A helical minibinder against azurin

The starting design was a minibinder of 68 residues that laid its first and second helices across a patch of loops and short helices on azurin, a bacterial copper protein. All the structures and outcomes described here were computed predictions, and none was measured in an experiment.

Target sequence: MKNKTLWATLALIAGGACAQGASAKTCAVEVSSTDAMRFDKTELKVDASCTEVKLTLVHAGKLPVNIMGHNVVVAKTADVAEVTSAGIKAGAASDYVAADDKAVIAHTKLIGGGQSTTLTFSTKGLTKGGDYSFFCSFPGHSSLMKGKFVFG

Starting design: DEERRELRRELYRRFAESARRDYEALRRRYPDADDPELRELRRAARLTVRALFPDDPEILAEFERRLQ

The predicted pose of the binder on its target:
């Protein structure tokens, strides 16, 4: 019965079609931060065609992480206060981000002066034109270290 | 020198304003001053001020009054 050879083609064709239909597009953004509690940008823009974001945070200052630590946290703008409060309670050992906080879309490590860190995250949870923010969750920073994260 | 002292005063003003705004936002969510979130913000921010201004107890006292 040579008709059983038809069974070998169906699985490969289905798998091949799925692979052919998916294409990753990684889009890079960078933001710098200082010992004066400043980001160098008020907006991080990621095109809605991107499937992945590579976000680089630079700390251009000199002060150590326990005094002037910076991270970038991405969340819906409405969730910033809740994410900040949960992060403060979680403390420095958790980079001031609560590990189980589902309102956190993405976050970098907390870094000190002279350091850089890179975060890569999927855009699958983002809505084109959604109201998102990026901010620093280090205690006392989020009110002035905040900007728009634009997915569109 | 005078330039260095002015940069430090500007840093204090920026930090104190940002911390005050964060504290006020937390106070709306946690009206009890002894709530852990408020206590942790005050504790961490105090450490920052003490480290940035180690020889100025008056600046620390002023800062703590801002977070009442």
């Amino acid at each position: 019965m040579k008709n059983k050879t038809l069974w070998a083609t169906l699985a490969l064709i289905a798998g091949g079609a799925c692979a052919q239909g998916a294409s990753a597009k990684t889009c890079a953004v960078e933001v710098s931060s200082t010992d004066a509690m400043r980001f160098d940008k008020t907006e991080l823009k990621v095109d809605a065609s991107c499937t992945e974001v590579k976000l680089t945070l630079v700390h251009a200052g000199k002060l150590p992480v326990n005094i002037m630590g910076h991270n970038v946290v991405v969340a819906k703008t409405a969730d910033v206060a809740e994410v900040t409060s949960a992060g403060i309670k979680a403390g420095a050992a958790s980079d001031y981000v609560a590990a189980d906080d589902k309102a956190v879309i993405a976050h970098t490590k907390l870094i000190g002066g002279g350091q850089s860190t890179t975060l890569t995250f999927s855009t699958k949870g983002l809505t084109k034109g959604g109201d998102y923010s990026f901010f620093c969750s280090f205690p006392g920073h989020s009110s002035l270290m905040k900007g728009k994260f634009v997915f569109g | 020198d005078e330039e260095r002292r002015e940069l430090r005063r500007e840093l204090y003003r920026r930090f104190a304003e940002s911390a005050r705004r964060d504290y006020e936002a937390l106070r709306r969510r946690y009206p009890d001053a002894d709530d852990p979130e408020l206590r942790e913000l005050r504790r961490a921010a105090r450490l920052t001020v003490r480290a940035l201004f180690p020889d100025d107890p008056e600046i620390l006292a002023e800062f703590e009054r801002r977070l009442q």

On the binder's first helix, Leu11 rested on azurin's Ala36, and Phe15 on its Met37 and His141. The binder's Ser18 and Asp22 hydrogen-bonded to the target loop running from Gly140 to Ser143, while its Leu26, Arg29 and Tyr30 met the target helix bearing Glu82 and Ser85. From the second helix, Glu37 formed a salt bridge with azurin's Lys89, Leu41 and Ala44 covered its Pro139, and Ala51 reached its Ile67. Each trial made one swap in the working design, meaning the best design so far, and was compared with it.

1. Swapping Arg29 to Phe gave a large predicted loss. Near the end of the binder's first helix, the arginine had leaned against azurin's Glu82, and with phenylalanine there the binder could no longer be placed with confidence. A flexible, positively charged side chain probably suited that acidic neighbor much better than a rigid aromatic ring did.

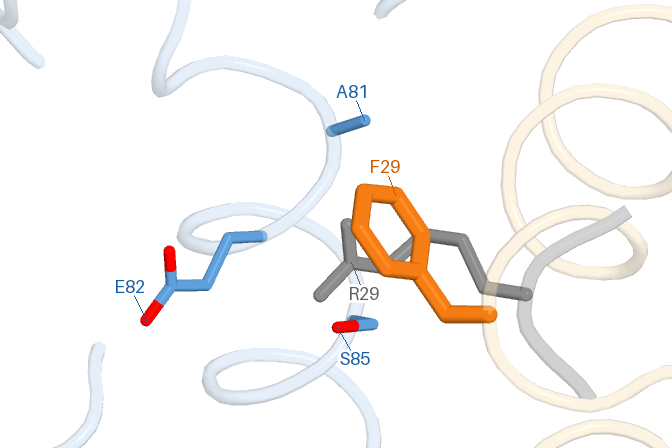
Arg29 to Phe, laid onto the earlier design's pose, with the old side chain gray, the new one orange, and azurin's Ala81, Glu82 and Ser85 blue. Each close-up shows one of several predicted models, with close polar atoms joined by dashes; the text follows the consensus of the predictions, so the two can differ.

2. Leu26 to Asn ranked far lower than the starting design. Both side chains sat against azurin's Ser85 from the first helix, although the binder's Tyr30 stopped packing against that serine in the variant. Since the direct contact survived, its character may have mattered: an amide is costly to shield from water unless it finds hydrogen-bond partners, whereas leucine needs none.

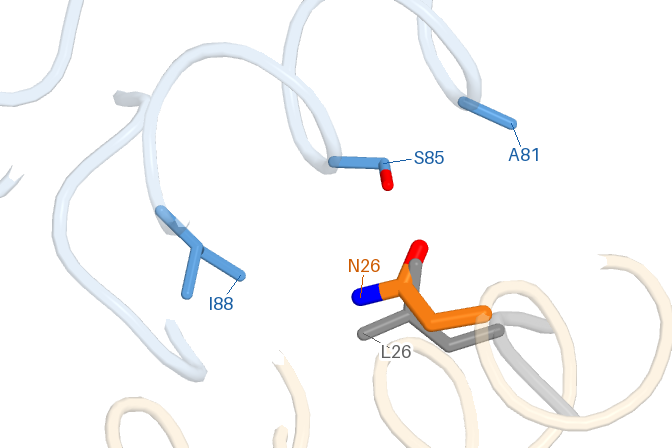
Leu26 to Asn beside azurin's Ala81, Ser85 and Ile88.

3. With Ser18 to Ala, predicted affinity decreased sharply. Alanine preserved this first-helix contact with azurin's Leu144 but had no hydroxyl to bond to the backbone of its Gly140. Elsewhere, the binder's Ala44 gained contact with the target's Phe138, and its Tyr30 eased off the target's Ser85. The missing hydrogen bond was the likeliest cause, as the swap removed little else.

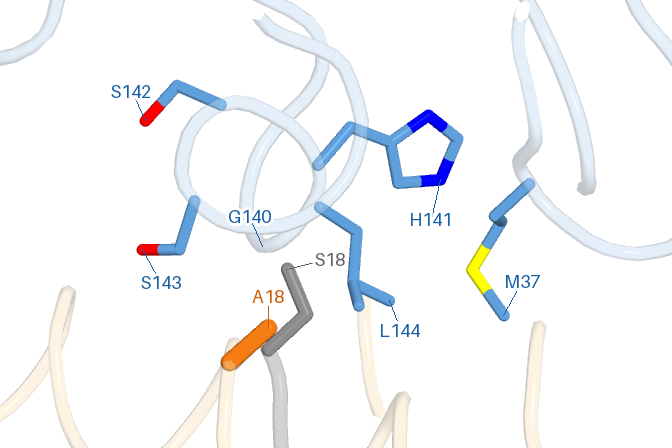
Ser18 to Ala, with azurin's Met37 and its loop from Gly140 to Leu144.

4. Arg29 to Pro was computed to be strongly unfavorable. Where arginine had met azurin's Glu82, there was now no reliable binding arrangement to inspect. Proline lacks the backbone amide hydrogen that a helix uses, so it may have distorted the end of the first helix as well as removing the positive charge.

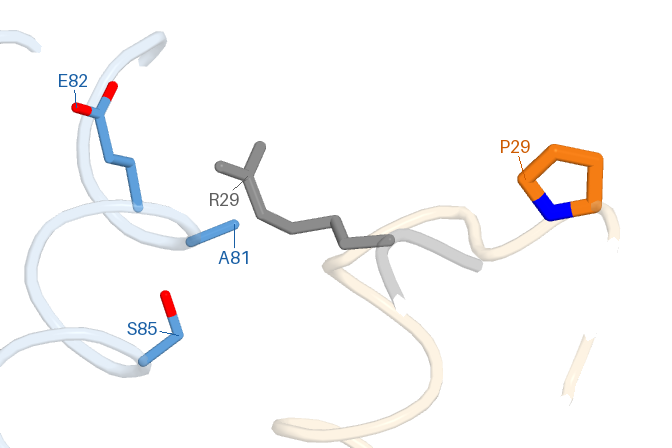
Arg29 to Pro, laid onto the earlier design's pose near azurin's Ala81, Glu82 and Ser85.

5. Changing Phe15 to Gln brought a steep predicted loss. The ring had projected from the first helix onto azurin's Met37 and His141, and the glutamine variant found no convincing position on the target. Methionine and histidine both pack well against aromatic rings, which suggested that this spot needed a broad, nonpolar surface that glutamine could not supply.

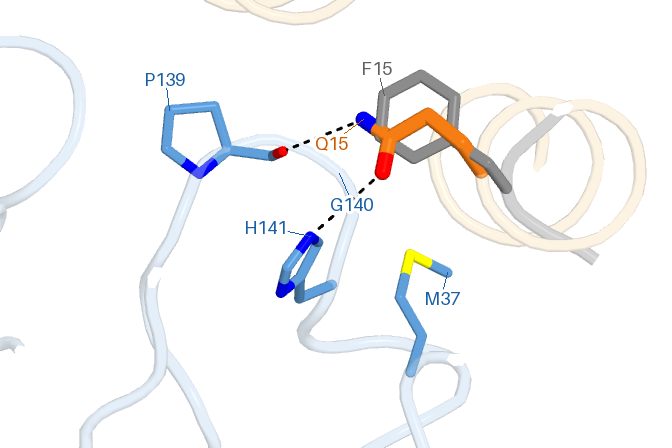
Phe15 to Gln among azurin's Met37, Pro139, Gly140 and His141.

6. Asp22 to Arg ranked far lower. From the first helix, aspartate had hydrogen-bonded to azurin's backbone from Gly140 through Ser143, and to the side chains of Ser142 and Ser143. With arginine, the binder's placement became uncertain. A compact hydrogen-bond acceptor had given way to a long donor of opposite charge, which plausibly could neither fit against the loop nor satisfy it.

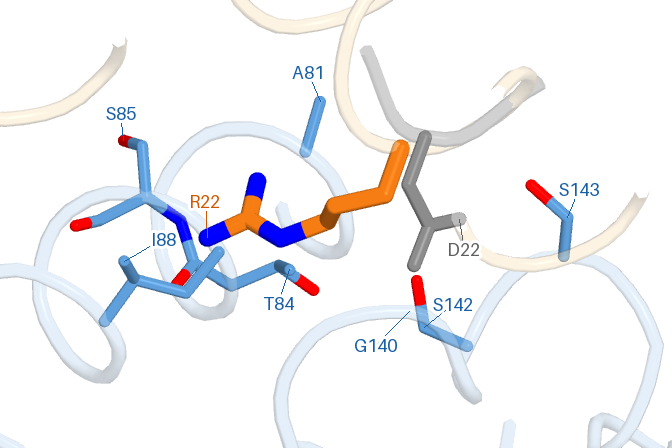
Arg in place of Asp22, laid onto the earlier design's pose, with target residues including Ile88, Gly140, Ser142 and Ser143.

7. Ala19 to Val produced a predicted gain and was carried forward in the working design. This first-helix residue only grazed azurin's Gly140, both before and after the swap. Valine's extra bulk may have filled a little space near the loop or between the binder's helices, but the contacts did not reveal the reason.

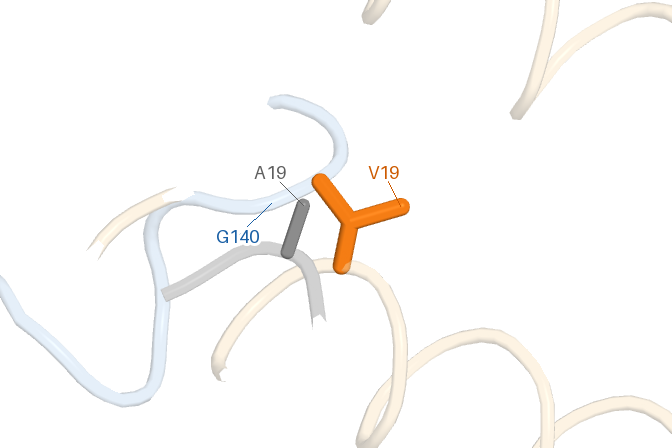
Ala19 to Val next to azurin's Gly140.

8. Leu26 to Arg, made in the design now carrying Val19, was computed to be highly unfavorable. Leucine had been resting on azurin's Ser85 and Ile88, and arginine traded both for a hydrogen bond to its Thr84. The binder's Asp22 also lost touch with Ile88, although its Glu37 gained a hydrogen bond to Ser85. Taken with the asparagine result, this suggested that polar contacts were a poor substitute for leucine's nonpolar packing.

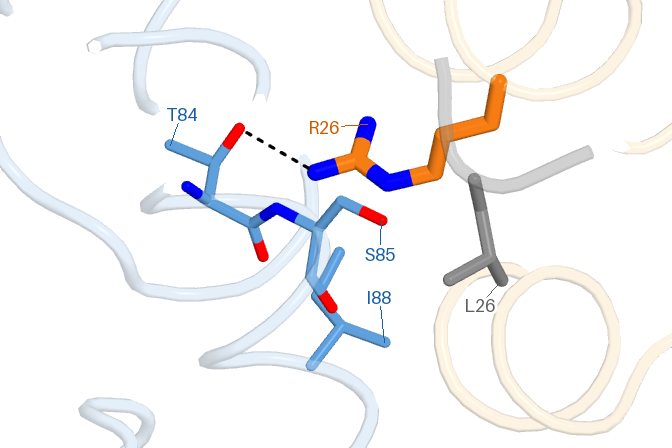
Leu26 to Arg alongside azurin's Thr84, Ser85 and Ile88.

9. Predicted affinity increased with Ala25 to Gly, and Gly25 joined Val19 in the working design. Alanine and glycine alike made only glancing contact with azurin's Ser85. Glycine usually costs a helix some stability, so removing the methyl group may have paid for itself by letting the first helix settle against the target, though the contacts left that unresolved.

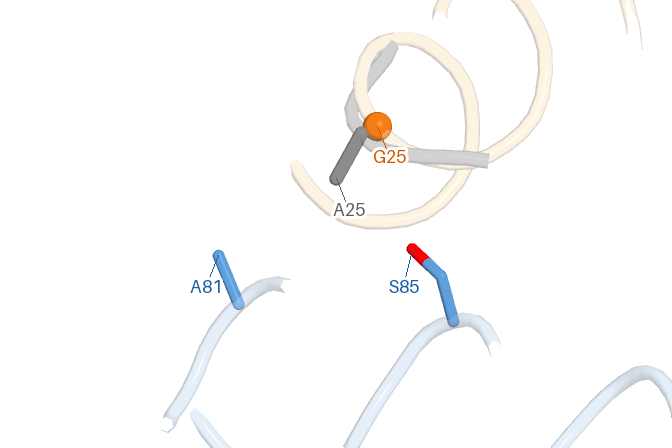
Ala25 to Gly near azurin's Ala81 and Ser85.

10. Leu47 to Val ranked lower than the working design with Val19 and Gly25. On the second helix, either residue merely brushed azurin's Asn66 and Ile67. The differences appeared on the first helix, where Phe15 lost contact with the target's Gly140, and Asp22 and Leu26 with its Ile88. The shorter, beta-branched valine may have altered how the binder's helices sat together.

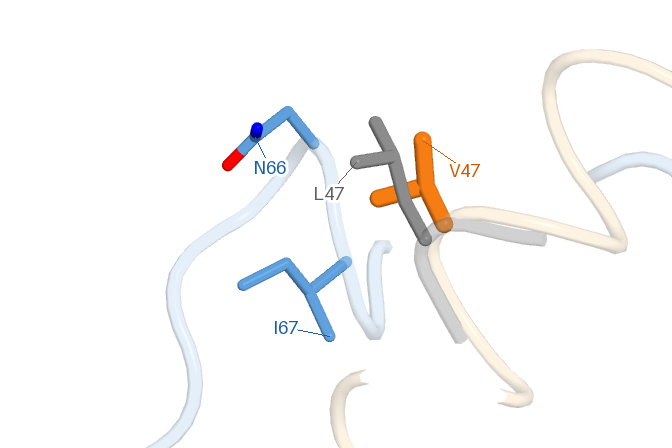
Leu47 to Val beside azurin's Asn66 and Ile67.

11. Asp22 to Thr caused a large decrease in predicted affinity. In the working design, aspartate lay against azurin's Ile88 and hydrogen-bonded to the backbone of its Gly140. The variant docked differently, with threonine against the target's Ala36 instead. Since a small polar residue and the long arginine had both fared badly, the carboxylate itself seemed to help locate the binder on the loop.

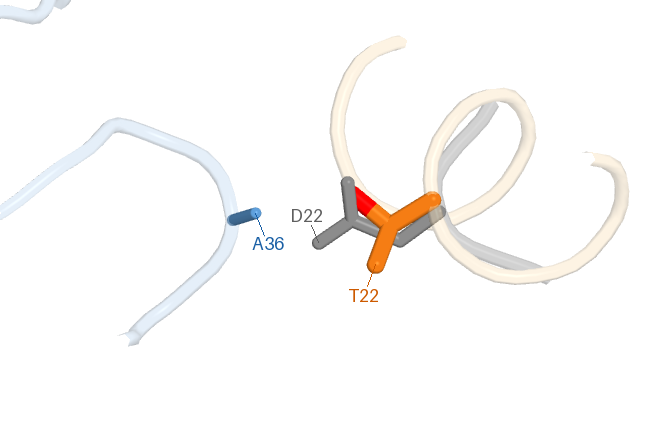
Asp22 to Thr with azurin's Ala36, the earlier binder laid onto the variant's pose.

12. The swap of Arg43 to Phe was computed to be unfavorable. Arginine had made marginal contact with azurin's Tyr96 from the second helix, and phenylalanine found no lasting partner on the target. So small a change in contact explained little, though an exposed hydrophobic ring may have been ill suited to this edge of the interface.

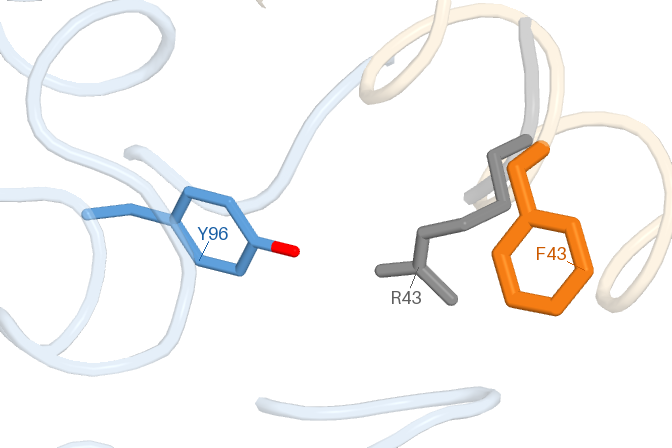
Arg43 to Phe, shown with azurin's Tyr96.

13. Glu40 to Phe led to a predicted loss. This second-helix glutamate had both touched and hydrogen-bonded to azurin's Tyr96, whereas phenylalanine held no consistent contact. The binder's Leu26 also came away from the target's Ser85 and Ile88, and new contacts with the target's Gly140, Ala86 and Phe138 did not compensate. The tyrosine appeared better served by a hydrogen-bond partner than by another ring.

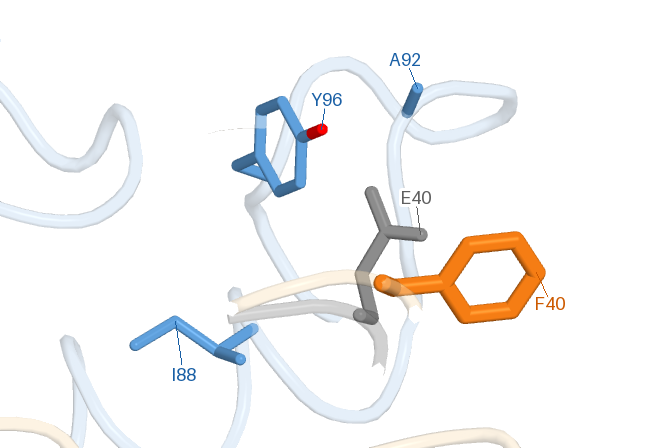
Glu40 to Phe near azurin's Ile88, Ala92 and Tyr96.

14. Arg29 to Glu ranked far below the working design. Arginine had been lying against azurin's Glu82 and Ser85, but glutamate scarcely reached the serine. Packing shifted elsewhere too, with the binder's Leu11 leaving the target's Met37 and its Val19 taking over from Phe15 against the target's Gly140. Repulsion from Glu82 was plausible, and the loss of a long, positive side chain was common to all three swaps tried here.

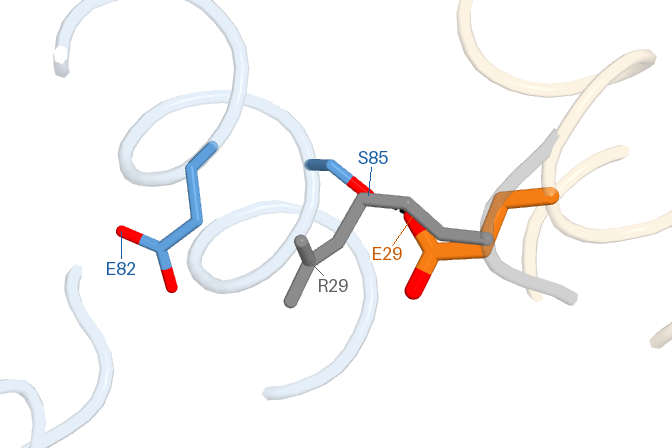
Arg29 to Glu beside azurin's Glu82 and Ser85.

15. Arg43 to His left predicted affinity essentially unchanged, and the working design kept arginine. The faint contact with azurin's Tyr96 disappeared, while the binder's Ser18 and Ala51 gained packing against the target's Gly140 and Leu63, respectively. Histidine and phenylalanine had both given up the tyrosine, so their different outcomes may have reflected histidine's greater polarity or those added contacts.

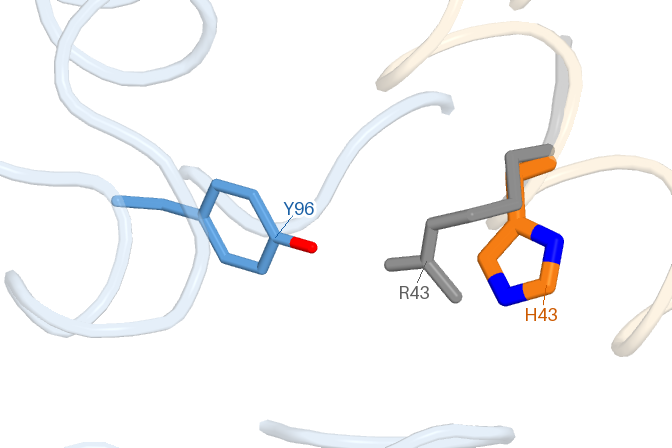
Arg43 to His, shown with azurin's Tyr96.

16. Arg14 to Ala was computed to be roughly neutral and was not carried forward. On the first helix, arginine had rested on azurin's Leu144 while sitting close to the like charge of its Arg38. Alanine removed that charge but hardly reached the leucine. Relief from repulsion may have offset the lost packing, or neither may have mattered much.

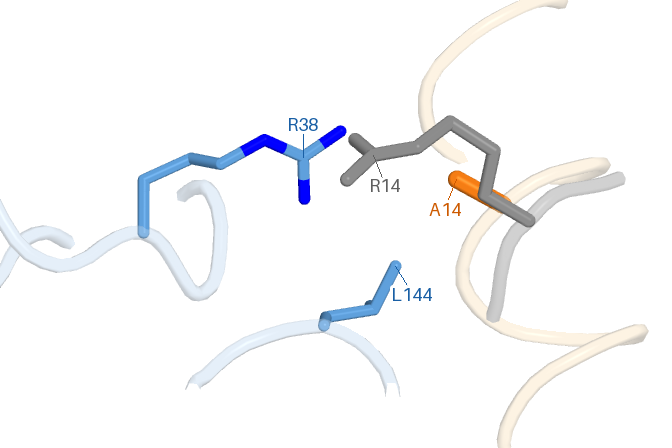
Arg14 to Ala near azurin's Arg38 and Leu144.

17. With Tyr30 to Asp, predicted affinity decreased. From the loop after the binder's first helix, tyrosine had lain against azurin's Lys89, and aspartate made no stable contact with the target. Although its charge complemented the lysine, it was probably too short to form a salt bridge, and it lacked the broad surface of the ring.

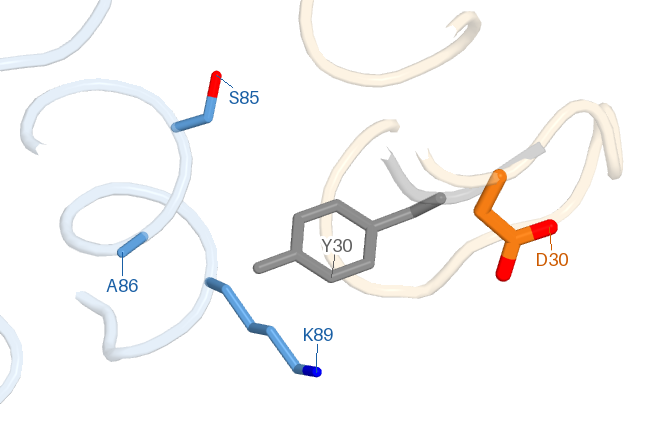
Tyr30 to Asp with azurin's Ser85, Ala86 and Lys89.

The best design overall carried Ala19 to Val and Ala25 to Gly. It ranked far higher than the starting design, and its interface was predicted with confidence.

Final design: DEERRELRRELYRRFAESVRRDYEGLRRRYPDADDPELRELRRAARLTVRALFPDDPEILAEFERRLQ

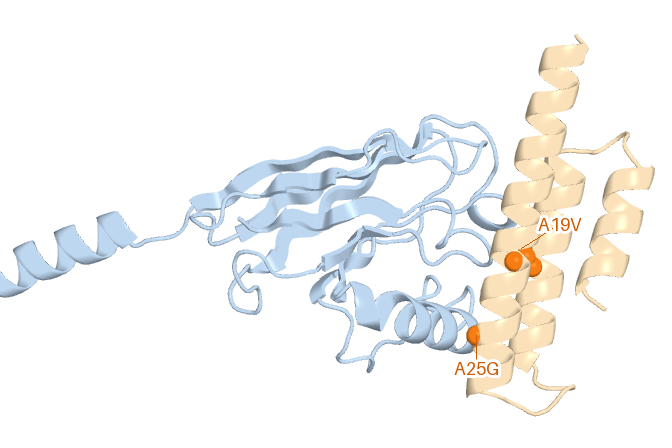
The whole final complex, with azurin pale blue, the binder pale orange, and the changed positions, Val19 and Gly25, as orange spheres.

Against this face of azurin, the predictions favored a first helix that alternated nonpolar packing with well-placed polar groups. They called for an aromatic ring at binder position 15 against the target's Met37, serine at 18 and aspartate at 22 to bond to the backbone of its Gly140, leucine at 26 against its Ser85 and Ile88, and arginine at 29 beside its Glu82. Every replacement tried at those positions brought a large predicted loss. With smaller penalties for change, they also favored tyrosine at 30 against the target's Lys89, glutamate at 40 bonded to its Tyr96, and leucine over valine at 47.

The predicted gains came from modest size changes at positions that only skimmed the target, valine at 19 and glycine at 25, while alanine at 14 and histidine at 43 were tolerated. The predictions weighed against polar residues at the nonpolar contacts, removing the hydrogen bonds to azurin's loop, an acid, proline or phenylalanine facing its Glu82, and phenylalanine at the positions near its Tyr96.